Engineer: Here is the target, shikimate kinase from Rhodobacterales: MRRSIVLVGMMGAGKSAVGAELSRRLHAPLRDTDAEIERAAAMTIPEIFARDGEAFFRARESEVLARVLGGTPAVVSTGGGAWMNPANREAVARAGVSVWLNVPLPVLWHRVRQRPGRPLLRTPDPRGTMERLLAGRAPSYALADITVPVGAGDSVEDTTLRVLDALRDRHPDLLEP

And the starting design, a 71-residue minibinder: MSVFEKLEKKLVEAMREVKEVIDDPEDVYDMFDFIIERYSELKEKYKKAGDDKKKKEEIAKELYAFLDALL

Co-folded model of the target and the binder:
Amino acid sequence: MRRSIVLVGMMGAGKSAVGAELSRRLHAPLRDTDAEIERAAAMTIPEIFARDGEAFFRARESEVLARVLGGTPAVVSTGGGAWMNPANREAVARAGVSVWLNVPLPVLWHRVRQRPGRPLLRTPDPRGTMERLLAGRAPSYALADITVPVGAGDSVEDTTLRVLDALRDRHPDLLEP
Amino acid sequence: MSVFEKLEKKLVEAMREVKEVIDDPEDVYDMFDFIIERYSELKEKYKKAGDDKKKKEEIAKELYAFLDALL
Repeated sequence: MRRSIVLVGMMGAGKSAVGAELSRRLHAPLRDTDAEIERAAAMTIPEIFARDGEAFFRARESEVLARVLGGTPAVVSTGGGAWMNPANREAVARAGVSVWLNVPLPVLWHRVRQRPGRPLLRTPDPRGTMERLLAGRAPSYALADITVPVGAGDSVEDTTLRVLDALRDRHPDLLEP
Repeated sequence: MSVFEKLEKKLVEAMREVKEVIDDPEDVYDMFDFIIERYSELKEKYKKAGDDKKKKEEIAKELYAFLDALL
């Protein structure tokens, strides 16, 4: 693998599960940008916010993404908001291949509401909030190099194979030894 | 203390609560994304309301309701 594969998409899209399967099949490192932010700061994201605020968190998010992209080619799972920053999109375009896991809202909602301990369900109109979030983000997700549609019946393996097929078709040099 | 100094403290409390109740670290990061983005969205609407004090009050109430639901 010659360049990083960067997965983008909404919560519930399966970025971590698909990322793990891609990492296994490609024998490439798996990087989660939120985990890398916490590792670099030696503190949790809530602690970063408490000490330094949102603007600092977003700056660290961009800095961590650039560092991951400058290292060994990896499968990168991004925090959902990282892709909204144009500078981050440009950094990915220079150094890797972006893949949008495009999941329809009904599928995202079904996945998210099935998770245990669901504090999201206590918030006012959580499905409507996800809908507005997706609608606002979708134009930016659509700027990814590759869009992979994900349906209700697709397994992690189905989605992973579709990602691999799309990478072979559009970026054949990426997967060459 | 400004409205957003108080709201940012509630944001941090909400994220801490979410981290304590969700076992899967990846689900925690998904919830952080949801919380931060909703917070940022409403904060931007608040700033764009300008001199419309009634609209600003409504947005702040919406933020408090959102964050309080997570505690």

How does it sit?

Analyst: Every structure and change in binding here is computed, with no measurement to confirm it. Binder helix 1 lays V12 and M15 against target P46 and F49. On binder helix 2, F34 rests against target M11, L120, T129 and M130, while D27, D33 and E37 pair with target arginines. Helix 3 reaches target P119, R122 and T123.

Engineer: After L11Y, D30Q and R38E, does the binder hold the target more or less avidly?

Analyst: Far less avidly, by prediction. Originally, binder L11, D30 and R38 touch target F49, M11 and T129 respectively. Reversing the charge near target R132 looks sensible, but the variant cannot be placed reliably, so no contact explains the loss.

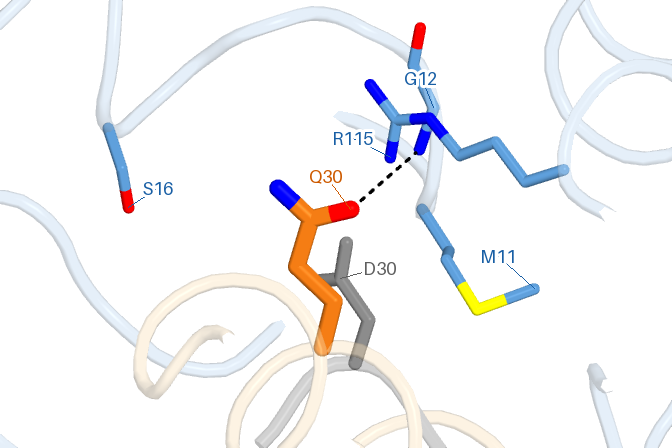
D30Q near target M11, G12, S16 and R115, with the old side chain gray, the new one orange and target residues blue. Each close-up shows one of several predicted models, with close polar atoms joined by dashes; the text counts only contacts that most of the models share.

Engineer: If we introduce E20K and S40N, should we expect improvement?

Analyst: Yes, improvement is expected, and this becomes the incumbent, the design to beat. Binder N40 keeps serine's hydrogen bond to target E54, and position 20 has no lasting contact either way. Elsewhere, binder R16 gains a salt bridge to target E47, while binder L70 loses a backbone hydrogen bond to target R122. Neither mutation clearly explains the gain.

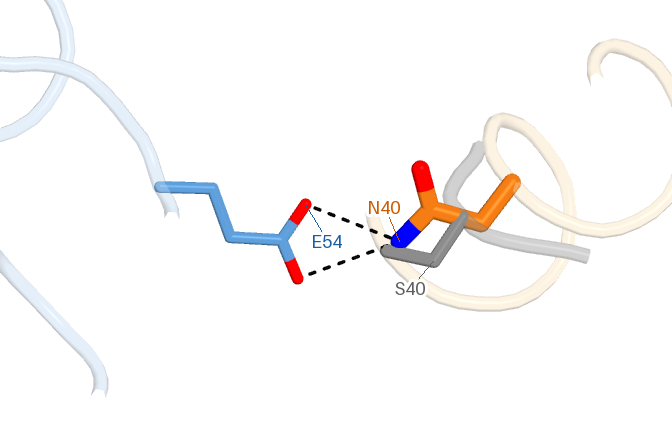
S40N beside target E54.

Engineer: True or false: adding D33L and E41Q would outperform the incumbent.

Analyst: False, it is predicted to underperform badly, with no dependable pose. In the incumbent, D33 hydrogen-bonds to the backbone of target G81 and pairs with target R137, while binder E41 pairs with target R132. Removing both charges may leave those arginines without partners.

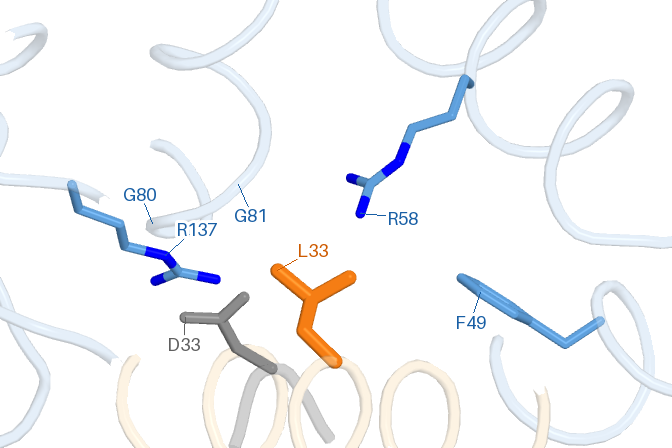
D33L among target F49, R58, G80, G81 and R137.

Engineer: Do F32R, R38K and E41D strengthen or weaken the complex?

Analyst: They weaken it greatly in the prediction. Binder R32 gains a salt bridge to target E38 but gives up phenylalanine's contact with target I45. Binder K38 behaves much like arginine, and the shorter D41 no longer reaches target R132. The new charge pair apparently cannot repay the losses.

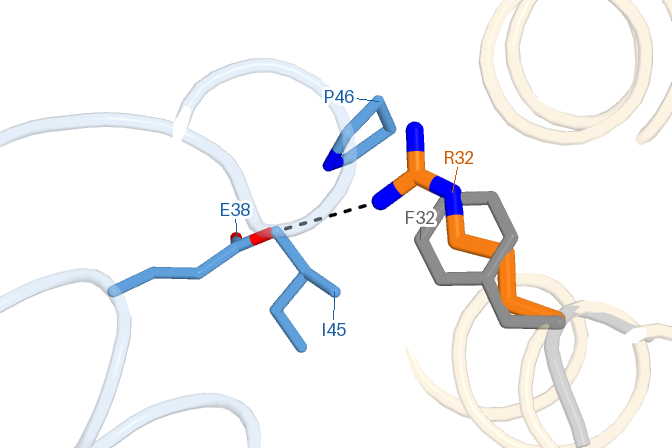
F32R beside target E38, I45 and P46.

Engineer: I only have budget for variants that improve binding. Does R16M with E26G qualify?

Analyst: It doesn't; predicted binding is flat, so the incumbent stays. Binder position 16 trades its salt bridge to target E47 for packing against P46. Glycine at binder 26 only grazes target S16, but removes a negative charge near target D32. These effects may cancel.

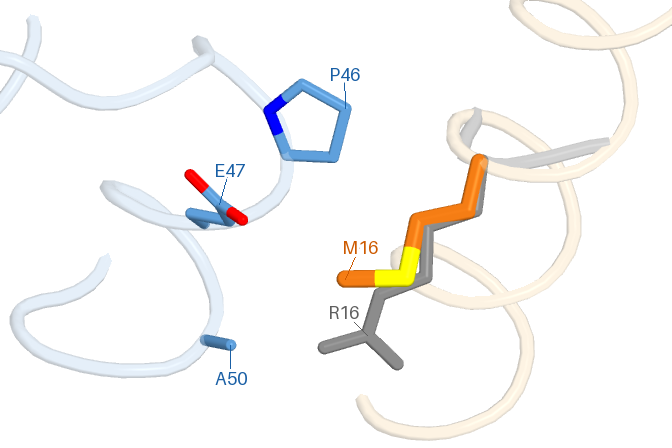
R16M near target P46, E47 and A50.

Engineer: If R16H and I36R go in, is the complex more or less stable?

Analyst: Much less stable, as modelled. Binder R36 keeps isoleucine's contact with target F49 and pairs with E54, but sits near target R58, where repulsion may hurt. Binder H16 swaps the bridge to target E47 for contact with P46. Methionine's similar swap appears tolerated, which casts suspicion on I36R without isolating it.

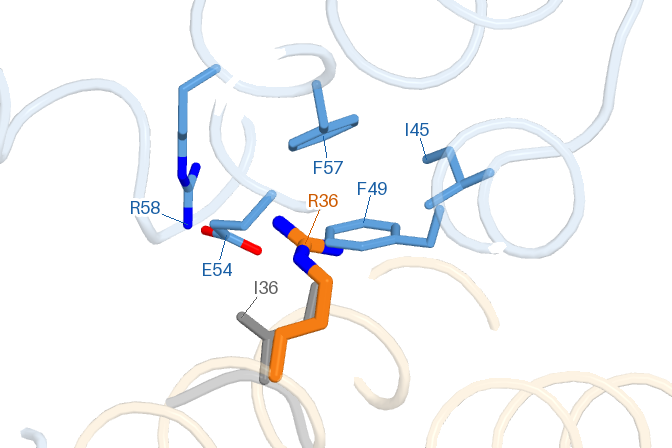
I36R among target F49, E54, F57 and R58.

Engineer: After M15W, D27W and D30R, is binding more or less avid?

Analyst: Far less avid, the prediction suggests, and no trustworthy pose emerges. In the incumbent, D27 and D30 both pair with target R115; this step removes both acids and adds a positive charge. Tryptophan may also crowd binder M15's place against target P46 and F49.

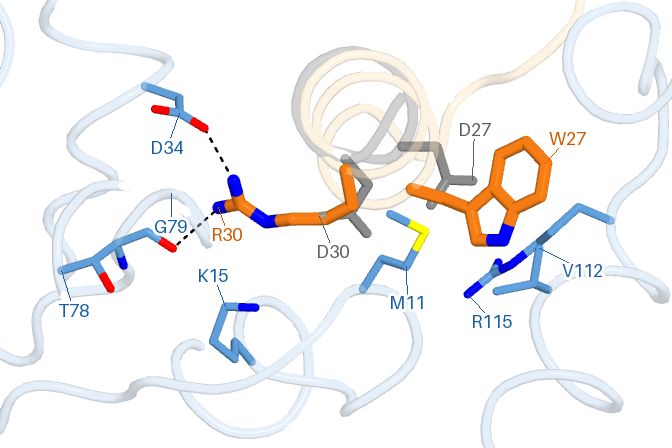
D30R and D27W near target M11, K15, D34, V112 and R115.

Engineer: Should we expect improvement from E8Y, V12Y and M15Y?

Analyst: No, expect a steep decline. Binder position 8, previously without a steady partner, now hydrogen-bonds to the backbone of target F49. However, binder positions 11, 12 and 15 all lose contact with that phenylalanine. Three tyrosines may be too bulky for this face of helix 1.

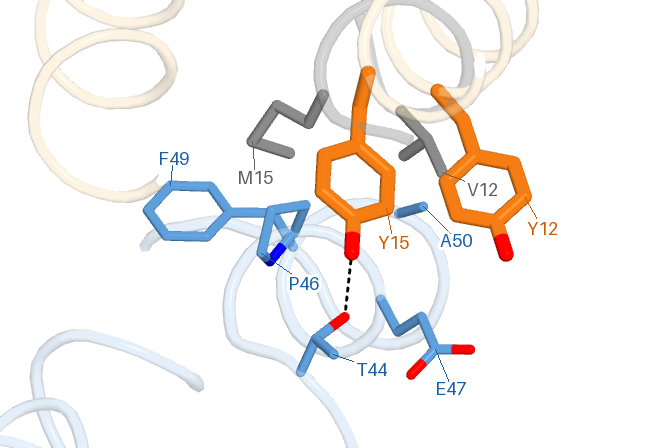
V12Y and M15Y against target P46, E47, F49 and A50.

Engineer: True or false: M15D with L70F would beat the incumbent.

Analyst: False, it is predicted to fall far short. Binder F70 touches target P119 and T123 just as leucine does. Binder D15 keeps target P46 but loses F49, and binder V12 also slips off that ring. A short, charged side chain probably suits this nonpolar patch poorly.

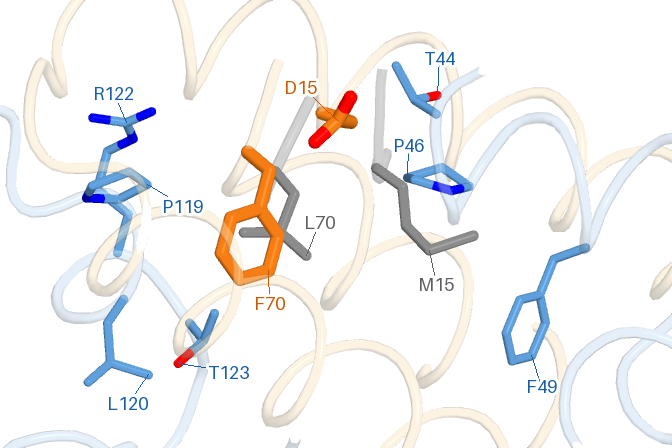
L70F and M15D with target P46, F49, P119 and T123.

Engineer: Do R16K, D27W and E41L strengthen or weaken the complex?

Analyst: They weaken the modelled complex. Binder W27 spreads over target M11, V112 and R115, but the three mutated positions give up salt bridges to target E47, R115 and R132. Binder D24 also replaces D30 as a partner of target R115. The added packing seems insufficient compensation.

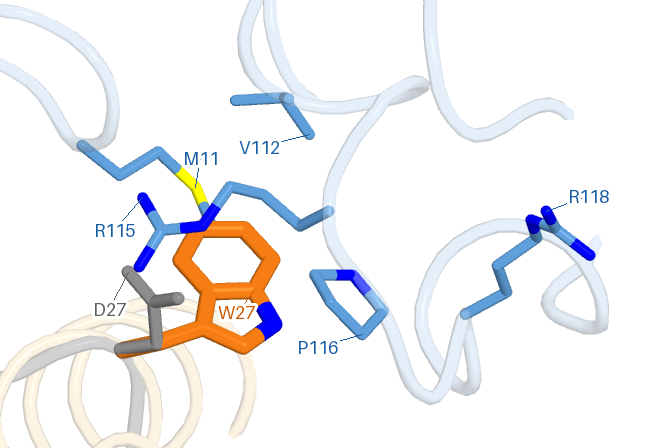
D27W beside target M11, V112 and R115.

Engineer: Does M15W with D33A and E37H qualify for my budget?

Analyst: It doesn't; predicted binding drops sharply, and the binder's placement becomes uncertain. The incumbent's D33 and E37 both pair with target R137, and E37 also with target R58. Losing those acids could be responsible, as could the extra bulk against target P46 and F49.

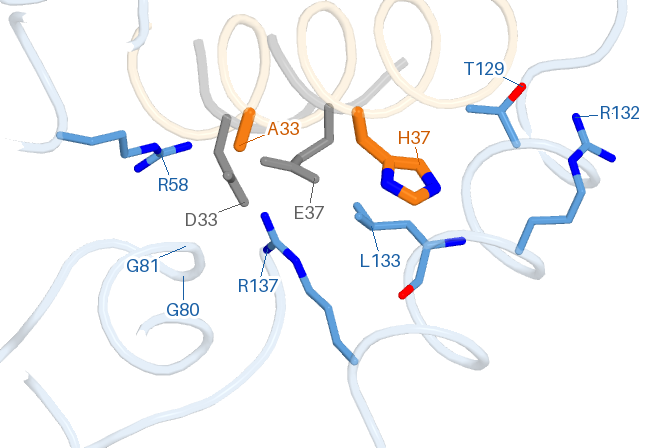
E37H and D33A among target R58, G80, G81 and R137.

Engineer: With V21E, E26N and E37F, would the complex be more or less stable?

Analyst: More stable, by prediction, and all three join the incumbent. Binder E21 forms a salt bridge to target R122, where valine only brushes the surface. Binder N26 hydrogen-bonds to target S16 and removes a like charge near target D32. Binder F37 gives up glutamate's salt bridges, and its possible repulsion from target E54, to lie against target T129, R132 and L133. Any of these could contribute.

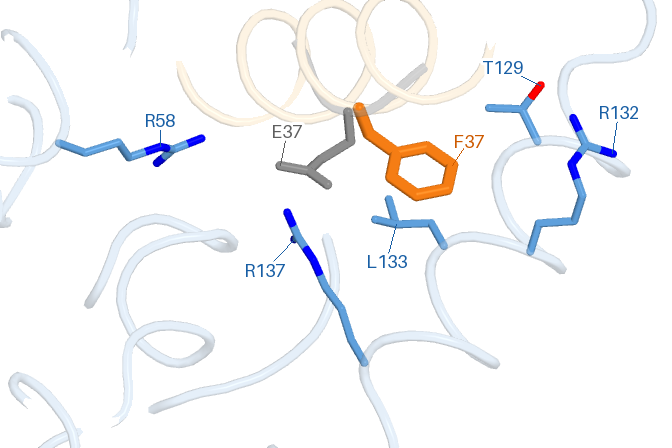
E37F among target R58, T129, R132, L133 and R137.

Engineer: After E8Y, R16F and A65D, does it bind more or less avidly?

Analyst: More avidly, the prediction says, making this the incumbent. Unlike glutamate, binder Y8 rests on target F49 and hydrogen-bonds to its backbone. Binder F16 covers target P46 and E47, whereas R16 by now touches only P46. Binder position 65 stays off the interface. E8Y also appears in the triple-tyrosine step, so its accompanying mutations seem to matter.

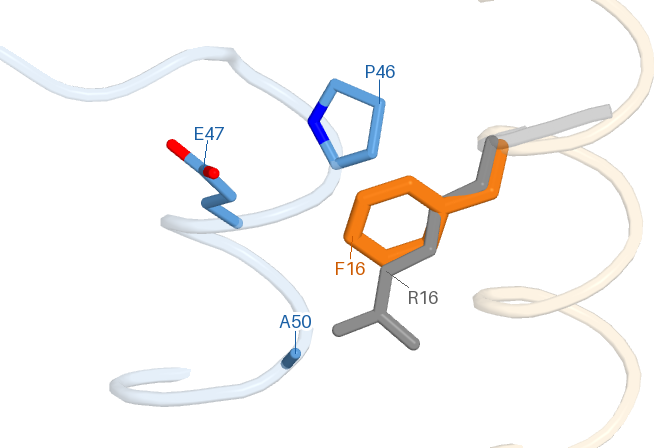
R16F near target P46, E47 and A50.

Engineer: If we introduce I22L and F34I, should the binder improve?

Analyst: No, expect no meaningful change, so neither is kept. Binder loop position 22 touches target P119 either way. Binder I34 retains target M11 and L120 but loses P126, T129 and M130, suggesting that the ring's longer reach is dispensable.

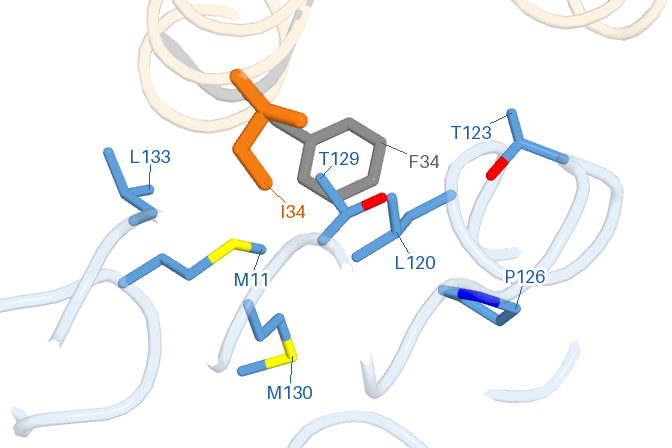
F34I among target M11, L120, P126, T129 and M130.

Engineer: True or false: E21I with N26E would outperform the incumbent.

Analyst: False, a tie is predicted, and the incumbent stays. Binder I21 keeps target P119 without the bridge to R122, while binder E26 hydrogen-bonds to the backbone of target S16. Neither that bridge nor a neutral residue at 26 seems essential, which hints that E37F matters in the earlier gain.

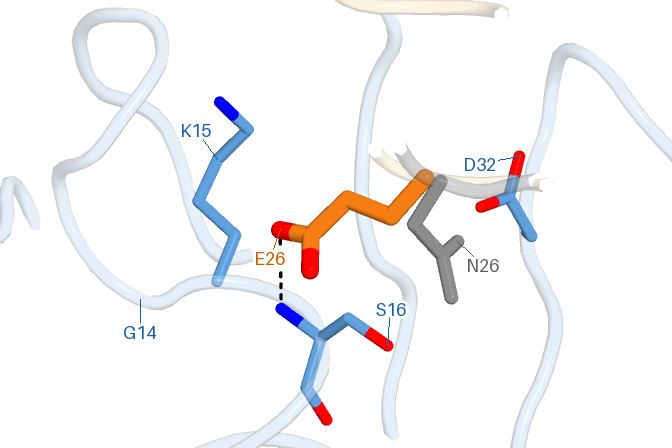
N26E beside target G14, K15, S16 and D32.

Engineer: Do I22L, F32Y and F34I strengthen or weaken the complex?

Analyst: Neither, as computed, so they are left out. Binder Y32 meets target I45 and P46 like phenylalanine, and binder L22 keeps target P119. Binder I34 loses target P126 and M130 but picks up L133. Since I22L and F34I also tie without F32Y, the added hydroxyl looks neutral.

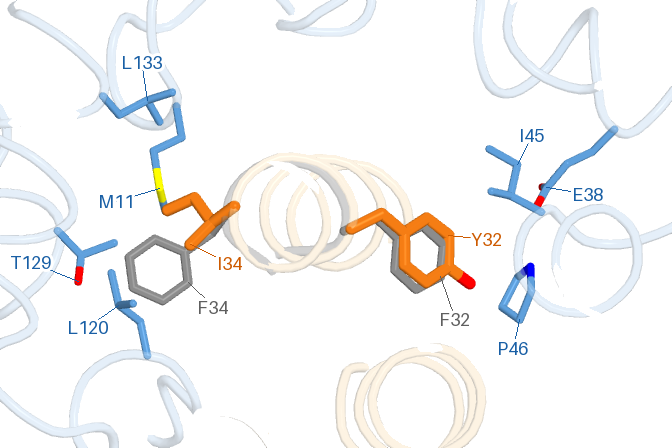
F34I and F32Y with target M11, I45, P46, L120, T129 and L133.

Engineer: Which design comes out best overall?

Analyst: The one carrying E8Y, R16F, E20K, V21E, E26N, E37F, S40N and A65D. It is predicted to bind far better than the start, with a confidently modelled interface: MSVFEKLYKKLVEAMFEVKKEIDDPNDVYDMFDFIIFRYNELKEKYKKAGDDKKKKEEIAKELYDFLDALL

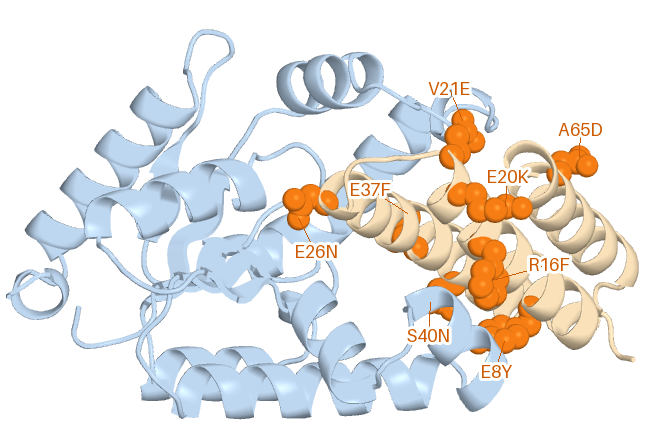
The final complex, with the target pale blue, the binder pale orange and side chains that differ from the start as orange spheres.

Engineer: What does this target want from a binder?

Analyst: The predictions favor nonpolar cover over the target's I45, P46 and F49 patch, supplied by binder Y8, V12, M15, F16, I36 and phenylalanine or tyrosine at 32. They also favor a hydrophobic residue at binder 34 against target M11 and L120, and apparently an aromatic at 37 against target L133. Acids at binder 27 and 30 suit target R115, while those at 33 and 41 suit target R137 and R132 respectively. Binder N40 supplies a hydrogen bond to target E54, and binder positions 21, 22 and 26 allow some variation.

The predictions disfavor removing those acids, placing arginine at binder 32 or 36, crowding 12 and 15 with large rings, or putting aspartate at 15. Each warning comes from mutations made in combination, so the blame on any single position remains an inference.